Mutations at the interface of a nanobody modelled against ScpB

The starting design is a nanobody of 113 residues, modelled against the chromosome segregation protein ScpB from Pseudomonadota, or possibly one domain of that protein. All structures and outcomes described here are computed rather than measured, with binding predicted from how a model scores the interface.

Target sequence: MAKDRPAAQLDRELPDLPPELRWREWMRRIEAVLFASASPVPRDDLARVVGQGASVDLLVEDLAADLEGRAFEIAQVAGGWMFRTRATYAPAIRAAADVGDQLLDLSEFDVAVLAAIAYHQPITRDGLKDIFGKEISRDLIGRLHARGLIGTGPRSPRRGAPYTFVTTEQFLVAFGLESLRDLPDREQLVDAGVMGVPDQVVCSQQA

Starting nanobody sequence: QVQLQESGGGLVQAGGSLRLSCAASGNSFSSYAYGWYRQAPGKEREFVAAIGTSGSTNYADSVKGRFTISRDNAKNTVYLQMNSLKPEDTAVYYCASLRSNYWGQGTQVTVSS

The two are predicted to dock like this:
């Protein structure tokens, strides 16, 4: 069937519902969008599925209250909202997926290097060497990259300049941070990473 | 289950003020968001204001700057302070628990010119 243009219009105002039922329907739209998303959803994206007079913040707050007692919750991270499982259930999730040891593979030094990248990004391997007083191995960088916690940042303006490293959106998700401005002190960040308790798998994206 | 009862409506001249109260009975007042809606004769109910469990508020554009919603969890009561009233504000005002769809019976506000 050919696409209809401009047929992709969502009825945000819900005029066919009695006004008294619209709040709950908007709340369920937000719930569905968060459930379907692999990454945090920004306010503007959620605003597109609800009425113009509705506060996204209030709808999310009411949804979060409705989830009390469930195995998952709404987190505000990386400039948006997402579902994540409550930390209490992390051992069950790891056991079901047989991946418990994988979350403990980052050493204290691995997480210290990650913290240095988070604080000083964009930073080169030489910049990291300056901080730690020793070479940072390619294997260590590879482990952080393979977990999606870092990526390559802008190069220095000089030709032949080495790549820089930056943290990713997944870094913010894993550490439950709203933005890089919410970075805890370095010791707290290392402790969180060493304990192996990052945010759990988002419930709906595993397809 | 929550029961809601509005009070404080009445007749007021344009430019005047009224304060509406919504007394909630039942469990869990503090765990719900509440709102005020209004309905003029022959018109659809429309949103006026909402207040969340954290005290965050939202207002319809037509009432921003004139109306203030508040809550007192110790008294299980939601308030709507209505200032600078206009004849267009004439309606039956309803208090509601937003996600649970519990409603009061309404209180009449009439603003004369």
């Amino acid at each position: 069937m050919a696409k209809d243009r401009p047929a992709a219009q969502l009825d945000r105002e819900l005029p066919d519902l009695p006004p008294e039922l619209r709040w709950r329907e908007w709340m369920r739209r937000i719930e569905a969008v968060l459930f379907a998303s692999a990454s945090p959803v920004p306010r503007d994206d959620l605003a597109r599925v609800v009425g113009q007079g509705a506060s996204v913040d209030l709808l999310v707050e009411d949804l979060a209250a409705d989830l009390e007692g469930r195995a998952f919750e709404i987190a505000q991270v990386a400039g948006g909202w997402m579902f994540r499982t409550r930390a209490t259930y992390a051992p069950a999730i790891r056991a079901a997926a047989d991946v418990g040891d994988q979350l403990l593979d980052l050493s204290e030094f691995d997480v210290a290097v990650l913290a240095a990248i988070a604080y000083h990004q964009p930073i080169t391997r030489d910049g990291l060497k300056d901080i730690f007083g020793k070479e940072i191995s390619r294997d260590l960088i590879g482990r952080l990259h393979a977990r999606g916690l870092i990526g390559t940042g802008p190069r220095s303006p000089r030709r032949g300049a080495p790549y820089t490293f930056v943290t990713t959106e997944q870094f913010l998700v894993a550490f439950g941070l709203e933005s890089l401005r919410d970075l805890p002190d370095r010791e707290q960040l290392v402790d969180a990473g060493v304990m192996g308790v990052p945010d759990q798998v988002v419930c709906s994206q595993q397809a | 289950q929550v029961q809601l009862q509005e009070s404080g409506g009445g007749l007021v001249q344009a430019g005047g003020s009224l304060r509406l109260s919504c007394a909630a009975s039942g469990n869990s007042f503090s765990s719900y968001a509440y709102g005020w809606y209004r309905q003029a004769p022959g018109k659809e109910r429309e949103f006026v204001a909402a207040i969340g469990t954290s005290g965050s508020t939202n207002y319809a554009d037509s009432v921003k700057g004139r109306f203030t919603i508040s809550r007192d969890n110790a008294k299980n009561t939601v308030y709507l302070q209505m200032n600078s009233l206009k004849p267009e504000d004439t309606a039956v005002y309803y208090c509601a628990s937003l996600r649970s769809n519990y409603w009061g019976q309404g209180t009449q506000v009439t603003v004369s010119s």

Residues are numbered sequentially along each chain, not by an antibody convention. The nanobody sits across two largely helical stretches of ScpB, one from P19 to M27 and the other from the loop at G53 to D66. In CDR3, L98 lies against target W23, while R99 rests on target M27 and A65 and forms salt bridges with D62 and D66. A33 of CDR1 also touches target D62. In CDR2, T53 and S54 hydrogen-bond to target E61, and N58 bonds to the backbone of target G53 while leaning on S55. From the framework, E44 and R45 meet target P19, E44 pairs with target R22, and W103 lies against target E20.

Each round introduces one or more mutations into the template, meaning the best design so far, and is judged against it.

1. L98I, in CDR3, is predicted to impair binding severely. The original leucine packs against target W23, whereas the isoleucine variant cannot be placed on the target with confidence. The two side chains are equal in size and similarly hydrophobic, but isoleucine branches closer to the backbone. Shape may therefore matter here, although without a reliable pose this remains a conjecture. The template keeps L98.

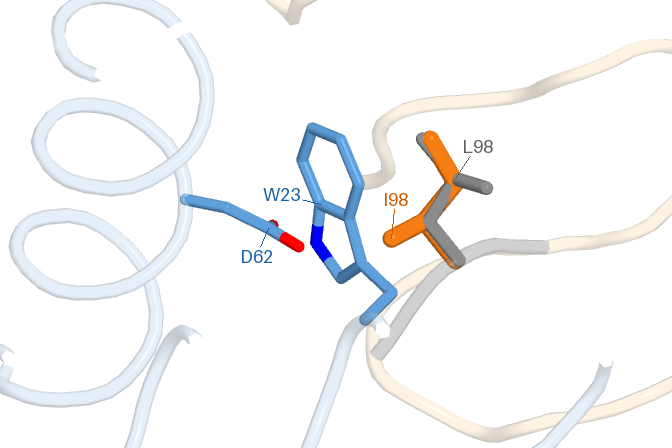
L98I near target W23 and D62, with the variant laid onto the earlier design's pose; in the close-ups, the old side chain is gray, the new one orange and the target's residues blue. Each close-up shows one of several predicted models, with close polar atoms joined by dashes; the description keeps to bonds found in a majority of the models.

2. A33V, in CDR1, scores far above the template. Alanine touches only target D62, while valine keeps that contact and also reaches target W23. Its extra methyl groups probably fill space beside the indole ring, burying nonpolar surface without introducing a polar group that needs a partner. Because the mutation is made alone, the gain belongs to it, and V33 enters the template.

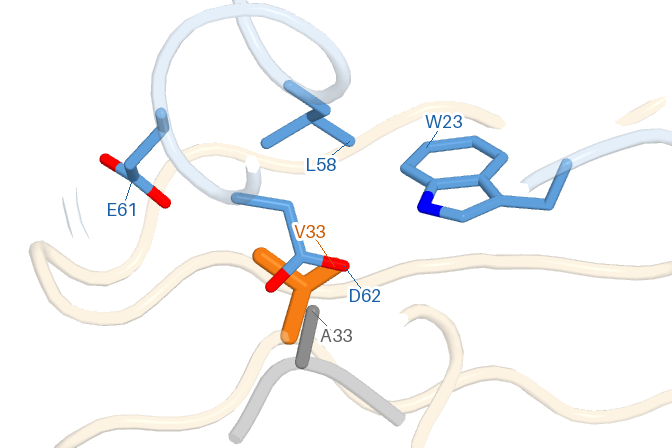
A33V with target W23, L58, E61 and D62.

3. V33H, S56L and N101F, made together, are computed to be strongly unfavorable. H33 gives up the valine's contact with target W23, lying instead against target L58 and hydrogen-bonding to D62. L56 reaches target D57, where serine only grazed L58, and F101 packs against target P19, W23 and W26, where asparagine only brushed E20 and L21. The pose shifts: binder R99 gains a contact with target W23 and binder S100 a hydrogen bond to E20, but E44 and R45 lose their hold on target P19 and R22. The larger side chains may be displacing the nanobody from a better fit, though none can be blamed individually. All three are discarded.

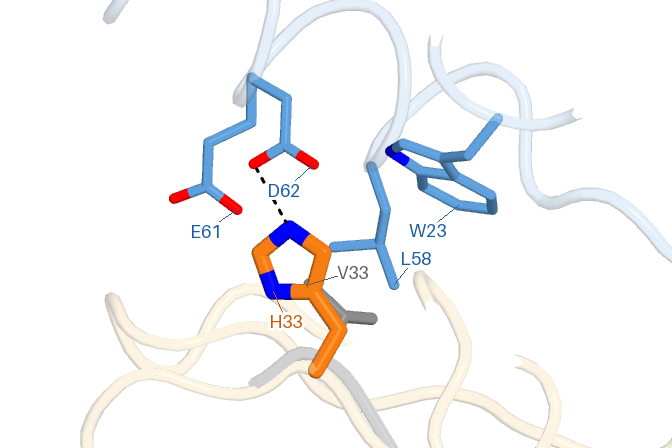
V33H with target W23, L58, E61 and D62, the old binder being laid onto the new pose.

4. The combination of T53I, S56V and N101G is superior by the score. I53 preserves the threonine's hydrogen bond to target E61, which is made through the binder's backbone and so needs no hydroxyl group. V56 packs against target L58, which serine scarcely reached. In CDR3, G101 remains peripheral, grazing target R24 instead of E20 and L21. The new hydrophobic contact at position 56 is a plausible source of the gain, but the three effects are not separated. All three mutations pass into the template.

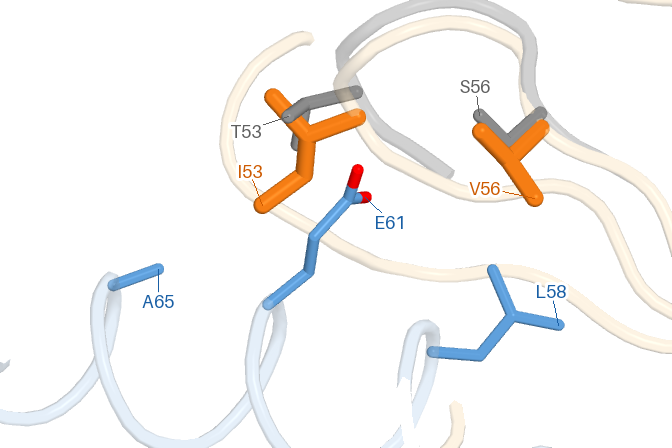
T53I and S56V with target L58, E61 and A65.

5. For N58L, in CDR2, the predicted effect is negative. Asparagine hydrogen-bonds to the backbone of target G53 and rests against S55. The leucine still touches S55 and adds a contact with the target's own L58, but it has no polar group with which to keep the bond. A small amide appears to suit this stretch of target loop better than a hydrocarbon side chain, and N58 stays.

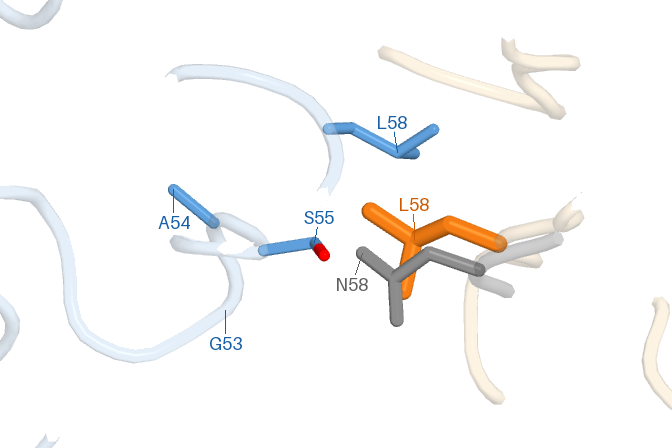
N58L with target G53, A54, S55 and L58.

6. I51G, T57V and R99Y together leave the score essentially unchanged. The two CDR2 positions hardly touch target L58 before or after mutation. In CDR3, tyrosine loses the arginine's salt bridges and its contact with target A65, but still packs against M27, D62 and D66, hydrogen-bonds to D66 and makes a backbone hydrogen bond to R24. Elsewhere, binder Y32, V33 and V56 gain contacts with target A65, L58 and D57, respectively. The salt bridge from E44, the packing of R45 and the backbone bond from S54 are lost. Gains and losses may cancel, so tyrosine is tolerated at least in this combination. The template is not replaced.

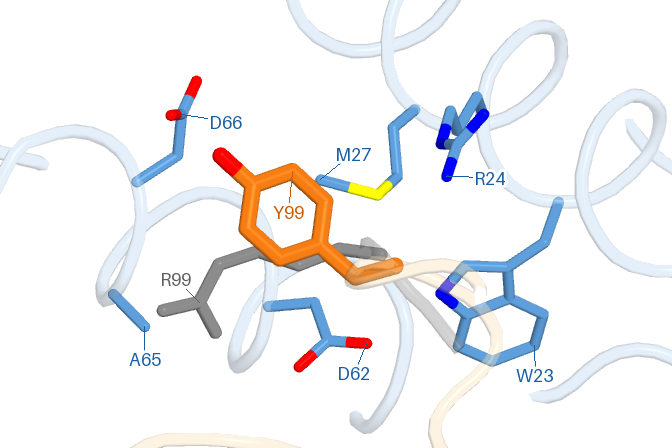
R99Y with target W23, R24, M27, D62, A65 and D66.

7. L98G scores below the template. Removing the side chain exchanges the leucine's packing against target W23 for only glancing contact with W23 and D62. The likely cost is that part of the indole ring loses its hydrophobic cover. Leucine is retained.

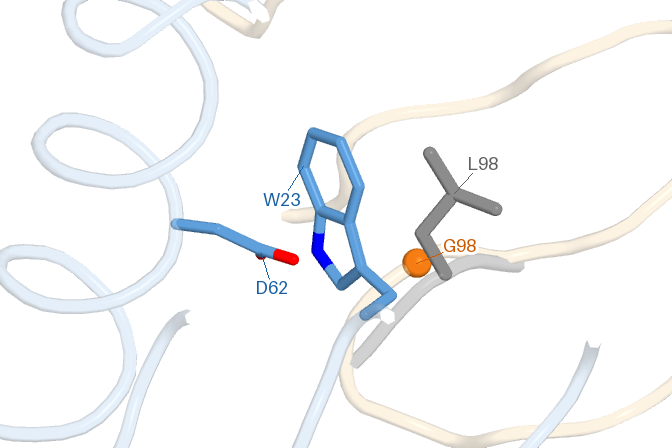
L98G with target W23 and D62.

8. L98S is markedly inferior by the score. As with isoleucine, no dependable pose emerges to replace the one in which leucine meets target W23. A short polar side chain is a poor substitute for that packing, but the contacts do not explain why serine and isoleucine both fare worse than glycine. Taken together, these variants suggest a preference for leucine itself, which remains in the template.

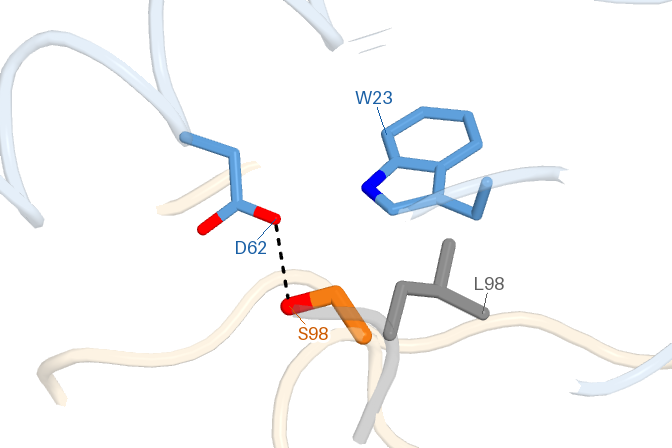
L98S with target W23 and D62.

9. N58W is computed to be unfavorable. Like asparagine, tryptophan hydrogen-bonds to the backbone of target G53 and touches S55. It also spreads over target W23, G53, A54 and L58, while binder I53 gains packing against target E61. A broader footprint thus gives a poorer prediction, which the contacts do not account for. Loss of the G53 bond cannot be the whole explanation at this position, and the size of the side chain may also count. N58 is kept.

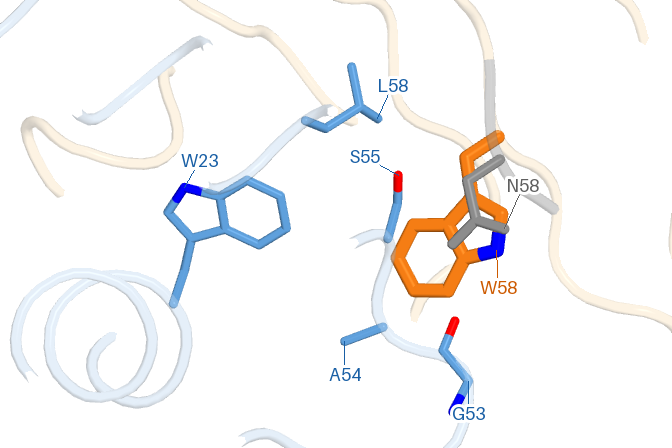
N58W with target W23, G53, A54, S55 and L58.

10. G52E, in CDR2, has a large negative predicted effect. The glycine lies just within reach of target L58 and E61, and the glutamate variant yields no trustworthy pose. A long acidic side chain here could both crowd the target helix and be repelled by E61. On that reading, a residue with little contact can still matter because it leaves room for its neighbors to approach. The template retains G52.

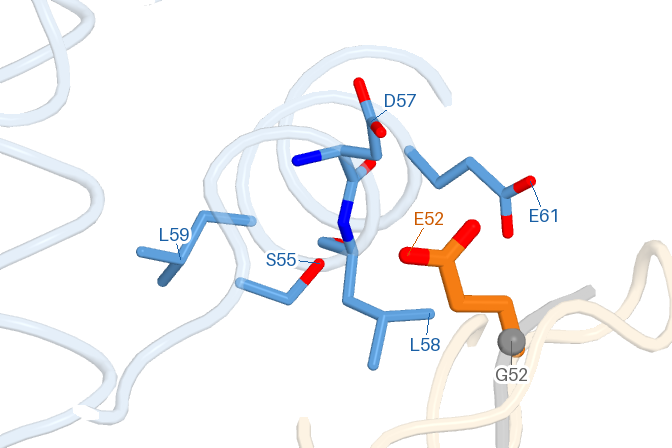
G52E near target S55, D57, L58, L59 and E61, with the variant laid onto the earlier design's pose.

11. S31G, in CDR1, is computed to be neutral. Both serine and glycine only skim target A65, so the hydroxyl group seems to contribute little at this edge of the interface. With nothing gained, the template keeps S31.

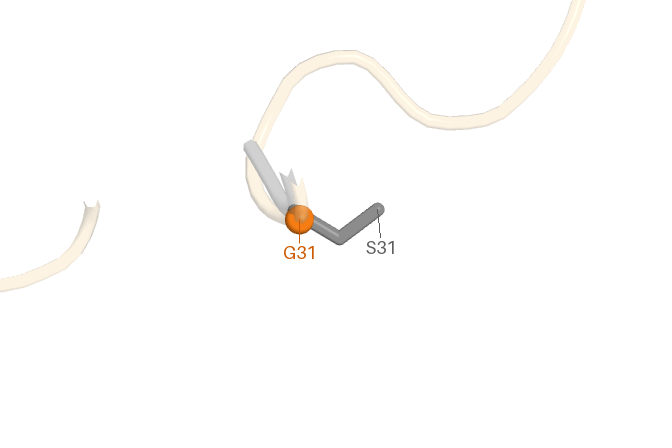
S31G, with no target residue close enough to be drawn.

12. I53G is predicted to impair binding. The backbone hydrogen bond to target E61 survives, and binder V33 even gains a contact with target L58, so no lost contact explains the decline. Glycine may make CDR2 more flexible, or remove bulk that helps shield the bond from solvent. The result favors keeping a side chain here, without showing that isoleucine is better than the original threonine. I53 is retained.

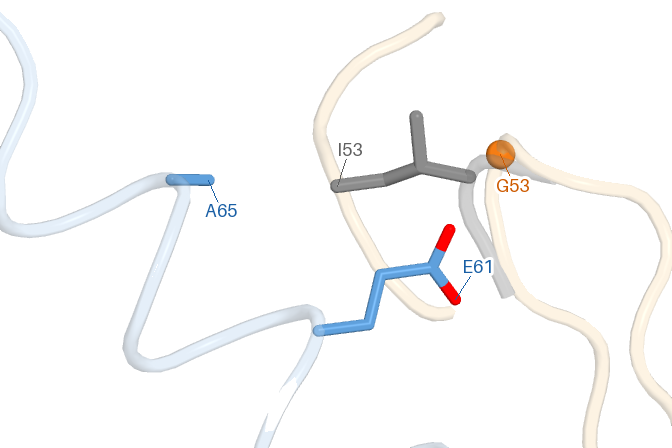
I53G with target E61 and A65.

13. T57M, in CDR2, scores about level with the template. Threonine scarcely reaches target L58, and methionine, despite its length, makes no persistent contact with the target. Binder V33 again picks up target L58, with no evident benefit. Position 57 appears to lie outside the working interface, and the mutation is not adopted.

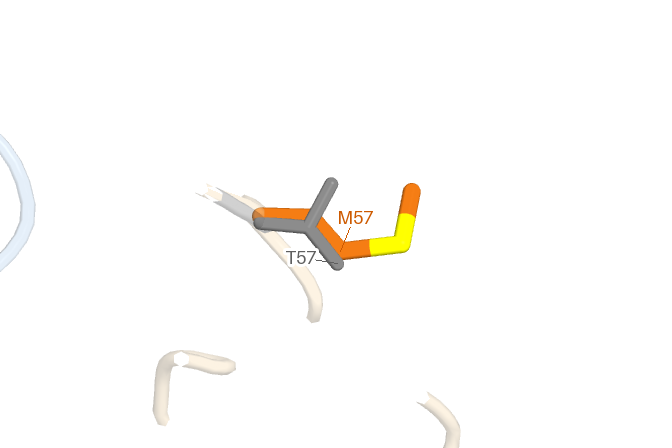
T57M, for which no target residue lies near enough to be shown.

14. N58Y is inferior by the score. Tyrosine packs against target G53 and S55 but does not reproduce the asparagine's hydrogen bond to the G53 backbone. Leucine, tryptophan and tyrosine all fall short here, which suggests that the site favors a compact polar side chain, able to bond to the loop without added bulk. Asparagine stays in the template.

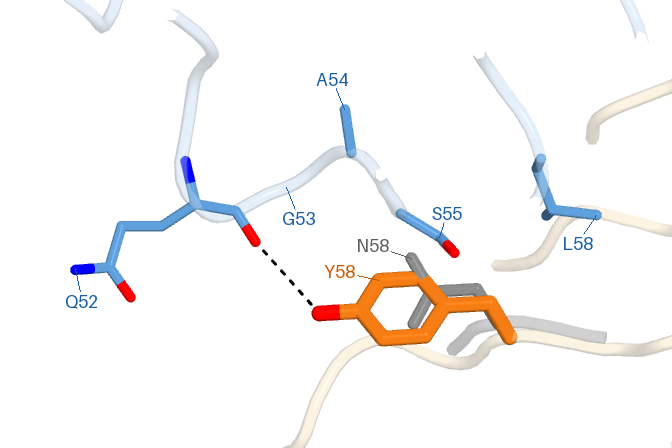
N58Y with target Q52, G53, A54, S55 and L58.

15. S100G, in CDR3, is predicted to improve binding. Neither serine nor glycine does more than graze target R24, and the changes appear elsewhere. Binder L98 now packs against target P19 and E20, and V33 against target L58. In exchange, E44 loses its salt bridge to target R22, R45 leaves target P19, and R99 gives up a backbone hydrogen bond to D62 while keeping its salt bridges. Glycine permits backbone angles that are difficult for other residues, so it may let CDR3 settle more closely against the target helix. G100 joins the template.

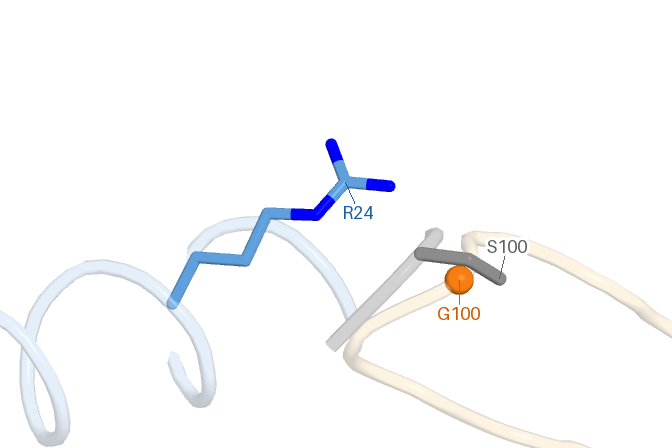
S100G with target R24.

16. R99D scores far below the template. Aspartate still touches target M27 and D62 and makes backbone hydrogen bonds to R24 and D62, but it replaces the arginine's salt bridges with a negative charge close to both D62 and D66. Binder L98 also loses target P19 and E20, W103 moves from P19 to E20, and E44 regains P19 and R22. Since uncharged tyrosine is tolerated in round 6, albeit alongside other mutations, repulsion and shorter reach are likelier causes than the missing salt bridges alone. R99 is kept.

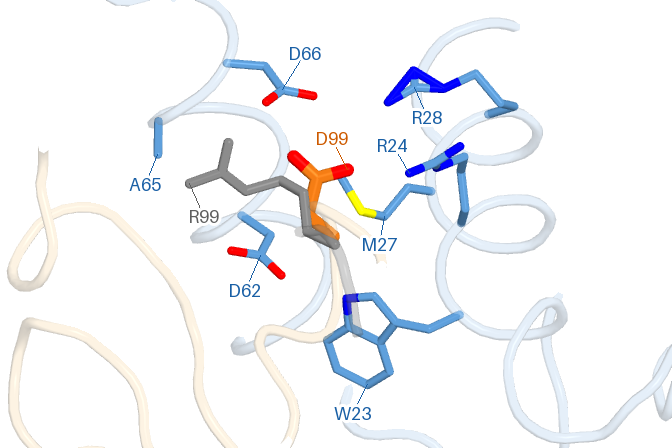
R99D with target W23, R24, M27, R28, D62, A65 and D66.

The best design overall is the template produced in round 15, which carries A33V, T53I, S56V, S100G and N101G. It scores far above the starting design, and its interface is predicted with confidence.

Final nanobody sequence: QVQLQESGGGLVQAGGSLRLSCAASGNSFSSYVYGWYRQAPGKEREFVAAIGISGVTNYADSVKGRFTISRDNAKNTVYLQMNSLKPEDTAVYYCASLRGGYWGQGTQVTVSS

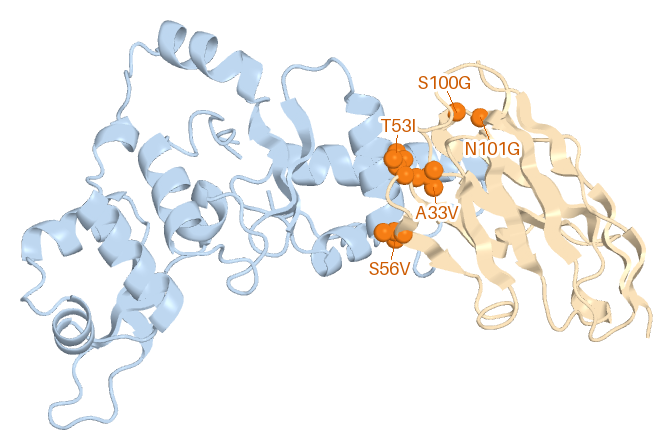
The whole final complex, with the target in pale blue, the binder in pale orange and the side chains that differ from the start as orange spheres.

For this target, the predictions favor modestly sized hydrophobic side chains facing the nonpolar surface around W23 and L58. Binder position 98 is best served, among the residues tried, by leucine, which covers target P19, E20 and W23, with framework W103 touching P19 and hydrogen-bonding to E20. Valine suits position 33, where it finally rests against target L58 and D62. Valine at 56 also meets target L58, although its benefit is seen only in combination.

The target's acidic residues call for complementary polar groups. The predictions favor a long side chain at binder position 99, with arginine spanning target M27 and A65 and pairing with D62 and D66. They also support keeping I53, which with S54 hydrogen-bonds to target E61, and a small amide at binder position 58 for the backbone of target G53. Glycine is favored at 52 and 100, probably for clearance and loop freedom, and is compatible with position 101, while positions 31 and 57 appear to matter little. The changes to avoid are acidic side chains at 52 or 99, larger hydrophobic or aromatic residues at 58, glycine at 53, loss of the leucine at 98, and simultaneous enlargement of positions 33, 56 and 101.